Client: What is the target, and where does the binder sit?

Consultant: It is a nucleotidyltransferase domain-containing protein from Vibrio parahaemolyticus, possibly just one domain. The binder, a nanobody, is modelled against the strands and loops near its C-terminus, plus neighboring loops from earlier in the chain.

Client: Here is the target sequence: MEMEKLNLDHLPLQKALVESAYNAFVNEENVIAAVLLGSLSSGKGDRVSDADVVVFTKNNFHKNAEPCFAQSEANREIFYRLEGDHNEMAHFKKYIFNDLTSAEIHCLDLSEPFKLSKPFIILFDKDEFIN

And the starting nanobody, numbered sequentially rather than by an antibody scheme: QVQLQESGGGSVQAGGSLRLSCVASGSGYRLLAVDWYRQAPGKQRELVAGITSLGRILYGDFVKGRFTISRDNAKNTVYLQMDSLKPEDTAVYYCAALFRDADLIFRFYWGHGTQVTVSS

Modelled complex:
Amino acid sequence: MEMEKLNLDHLPLQKALVESAYNAFVNEENVIAAVLLGSLSSGKGDRVSDADVVVFTKNNFHKNAEPCFAQSEANREIFYRLEGDHNEMAHFKKYIFNDLTSAEIHCLDLSEPFKLSKPFIILFDKDEFIN
Amino acid sequence: QVQLQESGGGSVQAGGSLRLSCVASGSGYRLLAVDWYRQAPGKQRELVAGITSLGRILYGDFVKGRFTISRDNAKNTVYLQMDSLKPEDTAVYYCAALFRDADLIFRFYWGHGTQVTVSS
Repeated sequence: MEMEKLNLDHLPLQKALVESAYNAFVNEENVIAAVLLGSLSSGKGDRVSDADVVVFTKNNFHKNAEPCFAQSEANREIFYRLEGDHNEMAHFKKYIFNDLTSAEIHCLDLSEPFKLSKPFIILFDKDEFIN
Repeated sequence: QVQLQESGGGSVQAGGSLRLSCVASGSGYRLLAVDWYRQAPGKQRELVAGITSLGRILYGDFVKGRFTISRDNAKNTVYLQMDSLKPEDTAVYYCAALFRDADLIFRFYWGHGTQVTVSS
């Protein structure tokens, strides 16, 4: 599991959020890769850092990802949820949970030009699309 | 520079076969996937088949074992073998390719399309 390079043992709540996102998306045929951004990816995270995840998709799967989002939210009480589209190829949800943790999950479909900027940690990368 | 060129379309009677070819390469780019899509008049473009650089294959549900995607790395060519063709397969077929450069810029290219016509 590529997540083994990500050391979040000191932040168990954030670790659980990242693992939930991983598990929600990794097995979908039209999901290609996922990365962790932000302070958790650079080692500067703390108890109030959000899990900022980008999931790359093909074949417009970003428009059909609701079951994946539902799985990533499972067993958590949501205090606040915001969702929308950045454009036709990018759908997102942002959360604050009742345990005061937070997450952002963005689905970006690779049918549009896109630049992936460092720093990031690869959560999974099917067929070495990023590597 | 990206090269993406389709060939192999044409007319055939129902029950017949056609083989489409797509040459896809790019100096300075890494080819990640080549897909075939089709679009019939009045319908949305739909995935027919795709193959990744590591050989993972996906087919559209309507294919039902009638079409086979394959790759010849020596020729930089992806093939779509279409057998047991039906009039419902009549459409423009497009090759599409996903590339990435060393700066992690992802680019998706479409071919111009090749017509496939299946008559009764």

Consultant: Every structure and outcome we discuss is a computed prediction, not a laboratory measurement. Each variant is compared with its parent, the best design up to that point.

Client: What happens with Arg30Asn and Leu54Phe together?

Consultant: In CDR1, Arg30 forms a salt bridge with the target's Glu128 and a hydrogen bond to the Asn131 backbone. In CDR2, Leu54 rests against target Asp127 and Glu128. The pair is predicted to impair binding severely, and no reliable pose emerges. Lost charge or added bulk could be responsible.

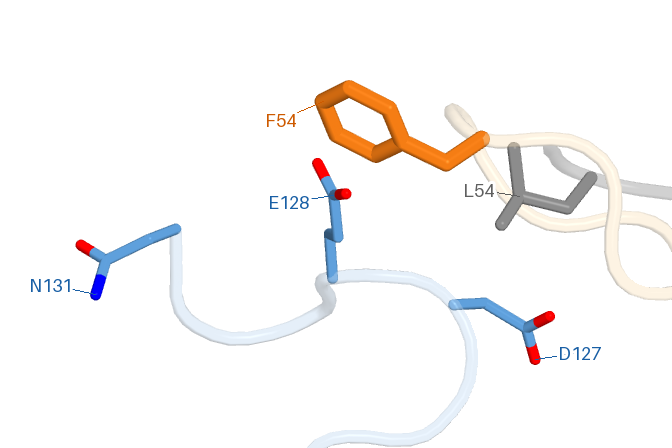
Leu54Phe near target Asp127, Glu128 and Asn131, with the old side chain gray, the new one orange and target residues blue. Dashes in these pictures mark polar contacts in a single prediction; the text follows the consensus of the predictions, so the two can differ.

Client: And Asp103Glu with Leu104Arg, in CDR3?

Consultant: Asp103 only grazes the target's Lys115 and Leu116. Leu104 pairs backbone to backbone with Leu116 and packs against it and Phe120. This variant is computed to be highly unfavorable, with its placement uncertain. I suspect the charge on a greasy patch, though the mutations are not separated.

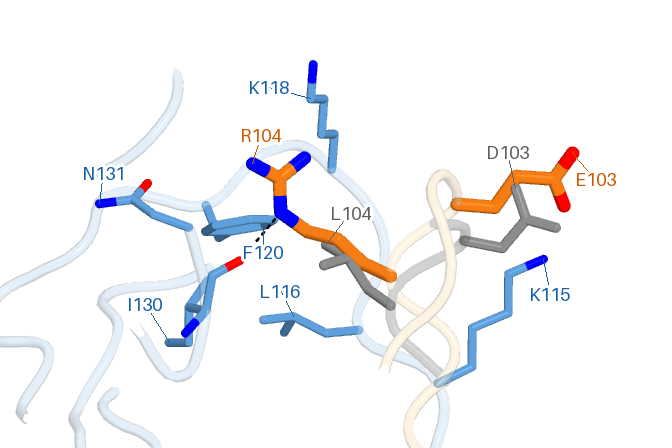
Leu104Arg and Asp103Glu near target Lys115, Leu116 and Phe120.

Client: What about Arg56Asn alone?

Consultant: This CDR2 arginine hydrogen-bonds to the backbone of target Glu29 and makes a salt bridge with Asp127. Asparagine is predicted to impair binding greatly, leaving no trustworthy pose. A short, neutral side chain probably cannot link those separate loops.

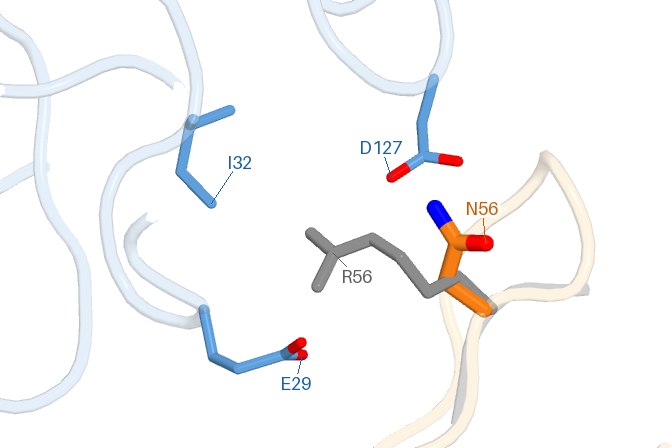
Arg56Asn laid onto the parent's pose, with target Glu29, Ile32 and Asp127.

Client: How does Arg30His fare?

Consultant: It replaces the arginine that reaches target Glu128 and Asn131. The change is computed to be strongly unfavorable, and the complex is no longer modelled with confidence. Histidine is shorter and mostly uncharged, so it may serve this acidic end of the target poorly.

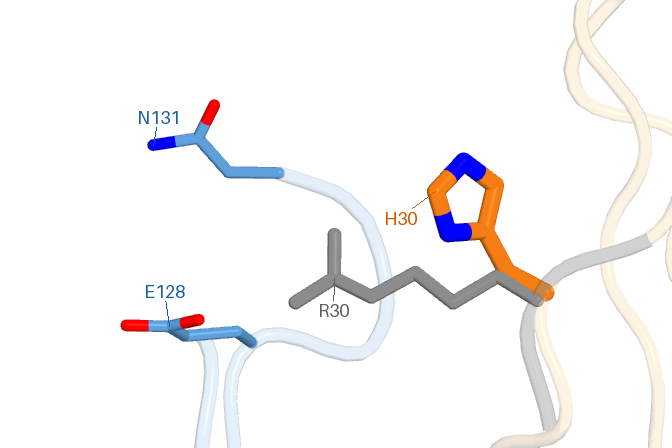
Arg30His beside target Glu128 and Asn131.

Client: And Leu32Pro, also in CDR1?

Consultant: Leu32 lies against the target's Phe129. Proline is predicted to impair binding, and gives no dependable pose. It likely loses leucine's fit against the ring, and may also distort the backbone.

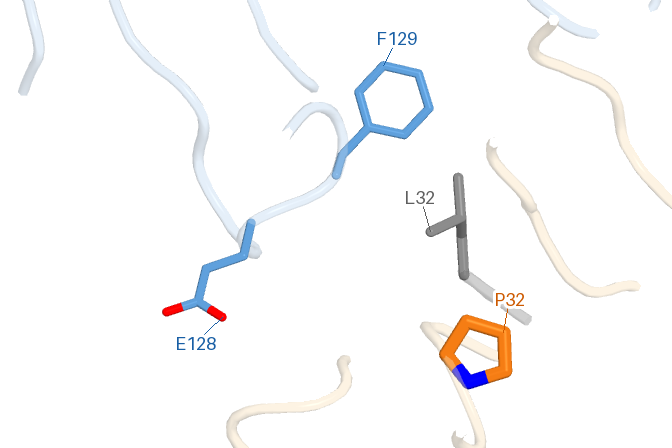
Leu32Pro beside target Glu128 and Phe129.

Client: Suppose Leu54Ser is combined with Arg56Leu?

Consultant: Leu54 covers target Asp127 and Glu128, while Arg56 links Asp127 to Glu29. Together the mutations are computed to be very unfavorable, with no convincing pose. Losing Arg56 could be enough, given the asparagine variant, but serine's share is unknown.

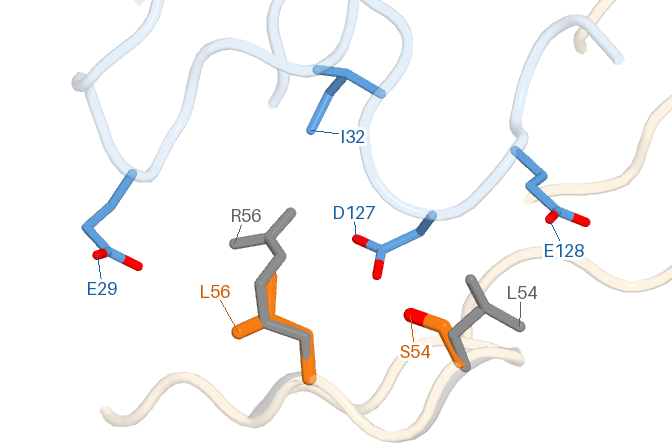
Arg56Leu and Leu54Ser laid onto the parent's pose, with target Glu29, Asp127 and Glu128.

Client: What does Arg100Met do?

Consultant: From CDR3, Arg100 hydrogen-bonds to the target backbone at Phe129 and Ile130. Methionine is predicted to impair binding sharply, and the binder's position becomes uncertain. It keeps much of the length but cannot donate side-chain hydrogen bonds, which is probably what matters.

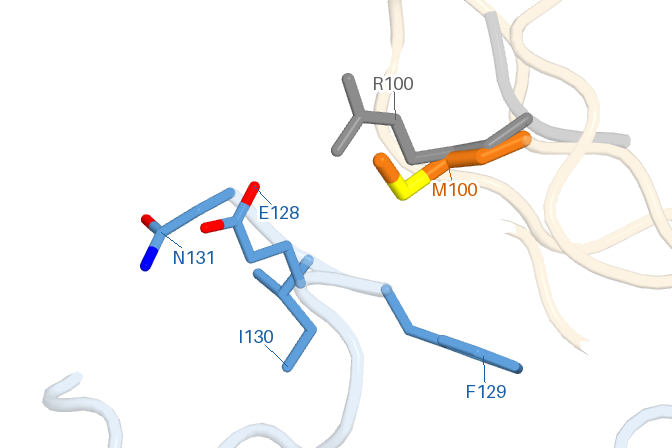
Arg100Met laid onto the parent's pose, with target Phe129 and Ile130.

Client: How about Arg56His with Phe106Ile?

Consultant: Arg56 holds target Glu29 and Asp127. Phe106, in CDR3, nestles against Leu110, Phe129 and Ile130 and pairs its backbone with Phe114. The combination is computed to be strongly unfavorable and yields no reliable pose. Isoleucine may underfill that hydrophobic site, but losing Arg56 could explain the result alone.

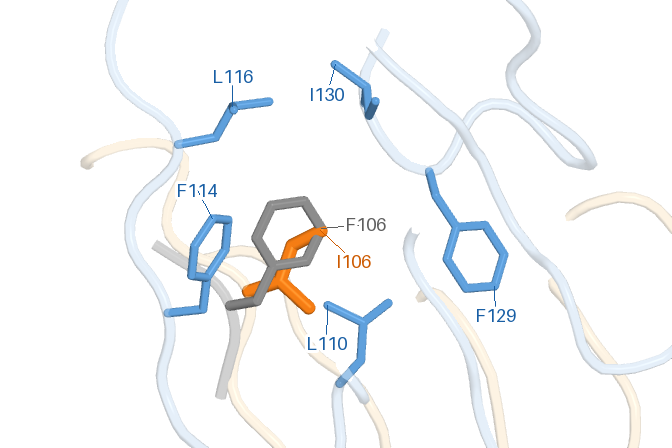
Phe106Ile laid onto the parent's pose, with target Leu110, Phe114, Phe129 and Ile130.

Client: And Ser53Arg with Leu104Ile?

Consultant: Ser53, in CDR2, hardly reaches target Asp127; Leu104 sits on Leu116 and Phe120. This pair is predicted to improve binding greatly and becomes the parent. Arg53 forms a salt bridge with Glu128, while Ile104 keeps the packing and the backbone bond to Leu116. Meanwhile, Arg30 gives up its own bridge to Glu128, and Arg100 its bond to Phe129. Arg53 may be better placed to meet that charge, but neither mutation can take sole credit.

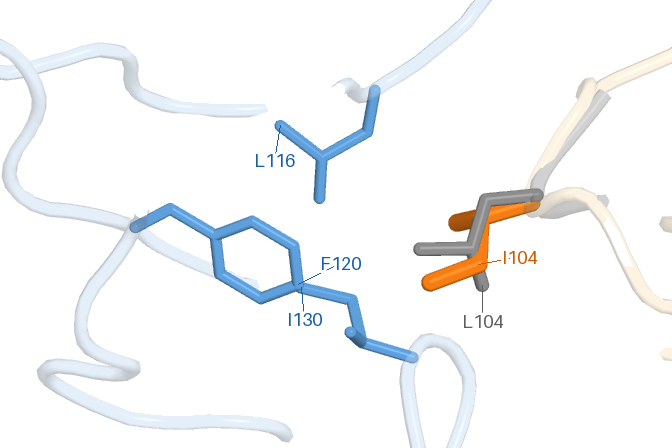
Leu104Ile against target Leu116, Phe120 and Ile130.

Client: What about Ile105Val on that parent?

Consultant: Ile105, in CDR3, leans on the target's Lys115. Valine is computed to be favorable and is carried forward. It touches the same lysine, so the contacts do not explain the gain. Both residues are beta-branched and suit a strand-like backbone.

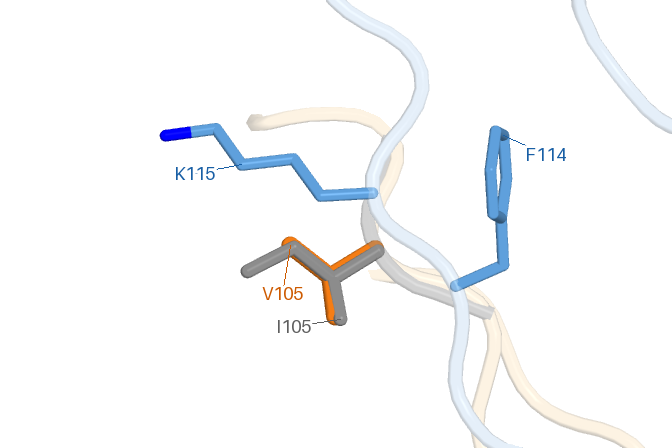
Ile105Val beside target Phe114 and Lys115.

Client: And Ile104Gln?

Consultant: In the current parent, Ile104 packs against target Leu116, Phe120 and Ile130, with its backbone bonded to Leu116. Glutamine is predicted to impair binding severely, and no credible pose remains. Like the earlier arginine variant, this suggests that the patch prefers a nonpolar partner.

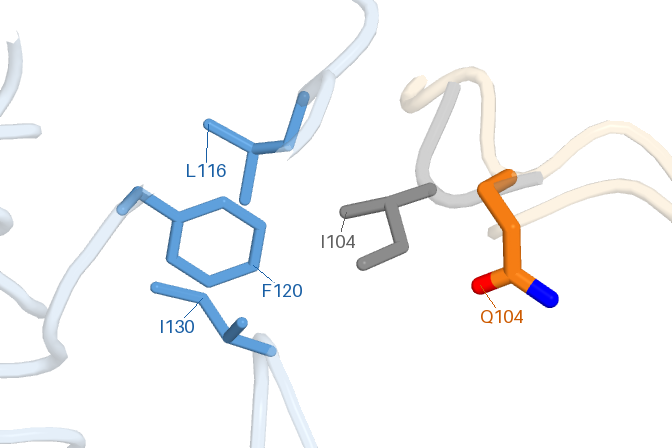
Ile104Gln near target Leu116, Phe120 and Ile130.

Client: What comes of Phe108Gln?

Consultant: Phe108, late in CDR3, rests on the target's Ser111. The mutation is computed to be highly favorable, so this variant is the new parent. Gln108 still lies against Ser111, with no new bond to account for the gain. Perhaps a polar side chain suits that small polar neighbor better than an aromatic ring does.

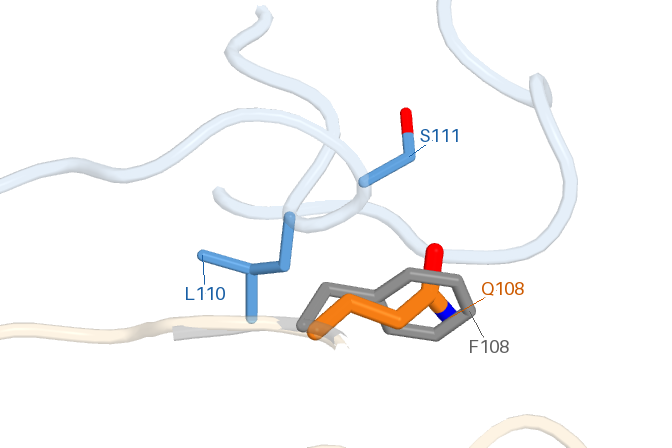
Phe108Gln beside target Leu110 and Ser111.

Client: How do Leu32Phe and Val105Trp do together?

Consultant: Leu32 touches target Phe129, and Val105 touches Lys115. Enlarging both is predicted to impair binding markedly. Phe32 now reaches Ile32 and Asp127 of the target as well as Phe129, and Trp105 spreads across Pro113, Phe114 and Lys115. However, the binder's Thr52 loses contact with Phe129. The extra bulk may disturb the fit, though either mutation could be responsible.

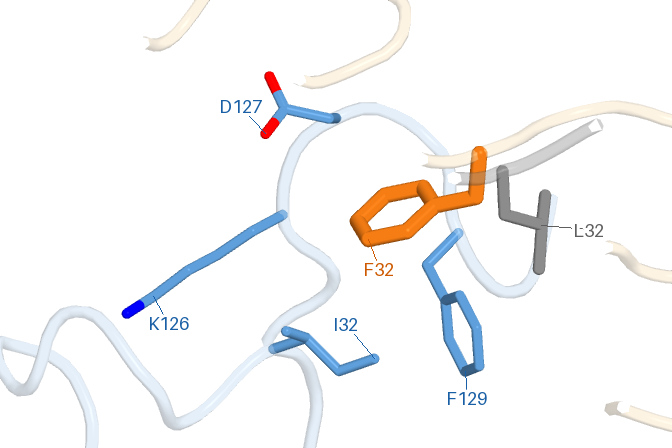
Leu32Phe among target Ile32, Lys126, Asp127 and Phe129.

Client: What about Leu54Thr?

Consultant: Leu54 still lies over target Asp127 and Glu128. Threonine is predicted to leave binding essentially unchanged, and the parent keeps leucine. Thr54 hydrogen-bonds to Asp127 and packs against it but no longer against Glu128, while the binder's Arg53 gains contact with Phe129. These gains and losses plausibly cancel.

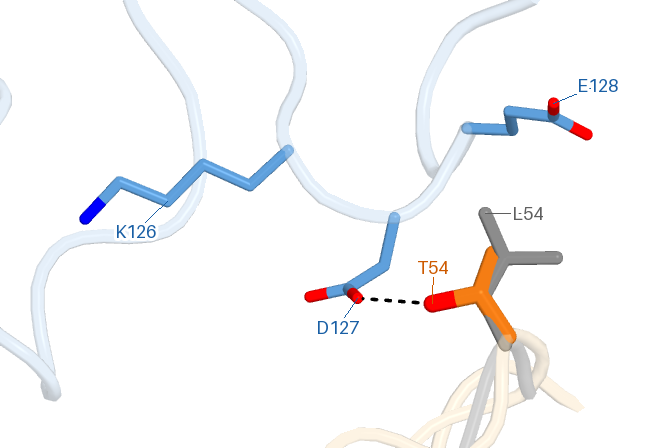
Leu54Thr beside target Lys126, Asp127 and Glu128.

Client: And Leu32Met?

Consultant: This again replaces the leucine on the target's Phe129. It is computed to be very unfavorable, so leucine stays. Met32 still meets Phe129, and the contacts offer no clear explanation. With the proline and phenylalanine variants, it suggests that leucine's particular shape matters more than hydrophobicity alone.

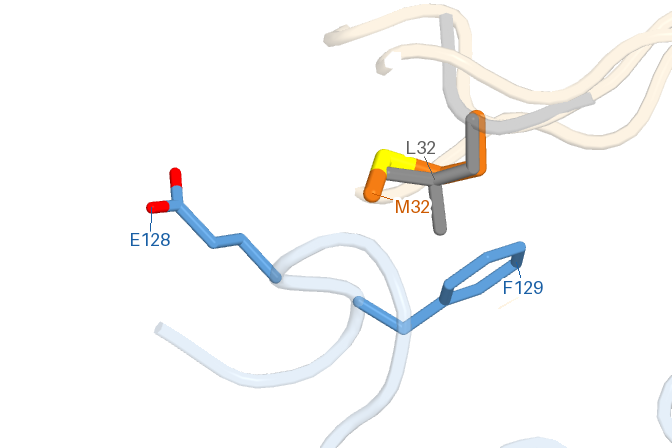
Leu32Met beside target Glu128 and Phe129.

Client: Which design comes out best overall?

Consultant: The one carrying Ser53Arg, Leu104Ile, Ile105Val and Phe108Gln. It has a confidently modelled interface and is predicted to improve binding greatly over the start.

Its sequence is: QVQLQESGGGSVQAGGSLRLSCVASGSGYRLLAVDWYRQAPGKQRELVAGITRLGRILYGDFVKGRFTISRDNAKNTVYLQMDSLKPEDTAVYYCAALFRDADIVFRQYWGHGTQVTVSS

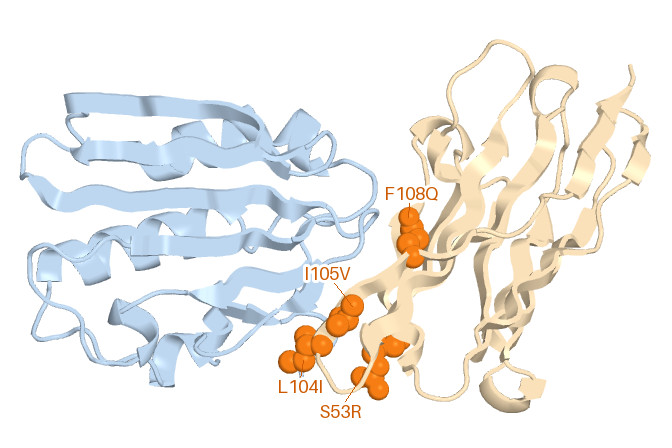
The final complex, with the target pale blue, the binder pale orange and side chains that differ from the start as orange spheres.

Client: So what does this target want from a binder?

Consultant: The predictions favor arginines around its acidic C-terminal loop. The binder's Arg56 links Asp127 to the Glu29 backbone, and Arg53, introduced alongside Ile104, pairs with Glu128. Arg30 and Arg100 bond to the backbone at Asn131 and Ile130.

They also favor well-fitted hydrophobic side chains: Leu32 and Phe106 on the target's Phe129, and isoleucine or leucine at binder position 104 on Leu116 and Phe120. CDR3 pairs its backbone with target Phe114 and Leu116. Valine is preferred at binder position 105 and glutamine at 108, while 54 accepts leucine or threonine. The modelled contacts of binder Asp35 with Lys58, and of framework Tyr37 and Leu47 with Asn59, are not probed by any variant.

The predictions argue against removing the arginines at binder positions 30, 56 or 100, putting a polar residue at 104, replacing Leu32, or adding bulk merely to touch more of the target.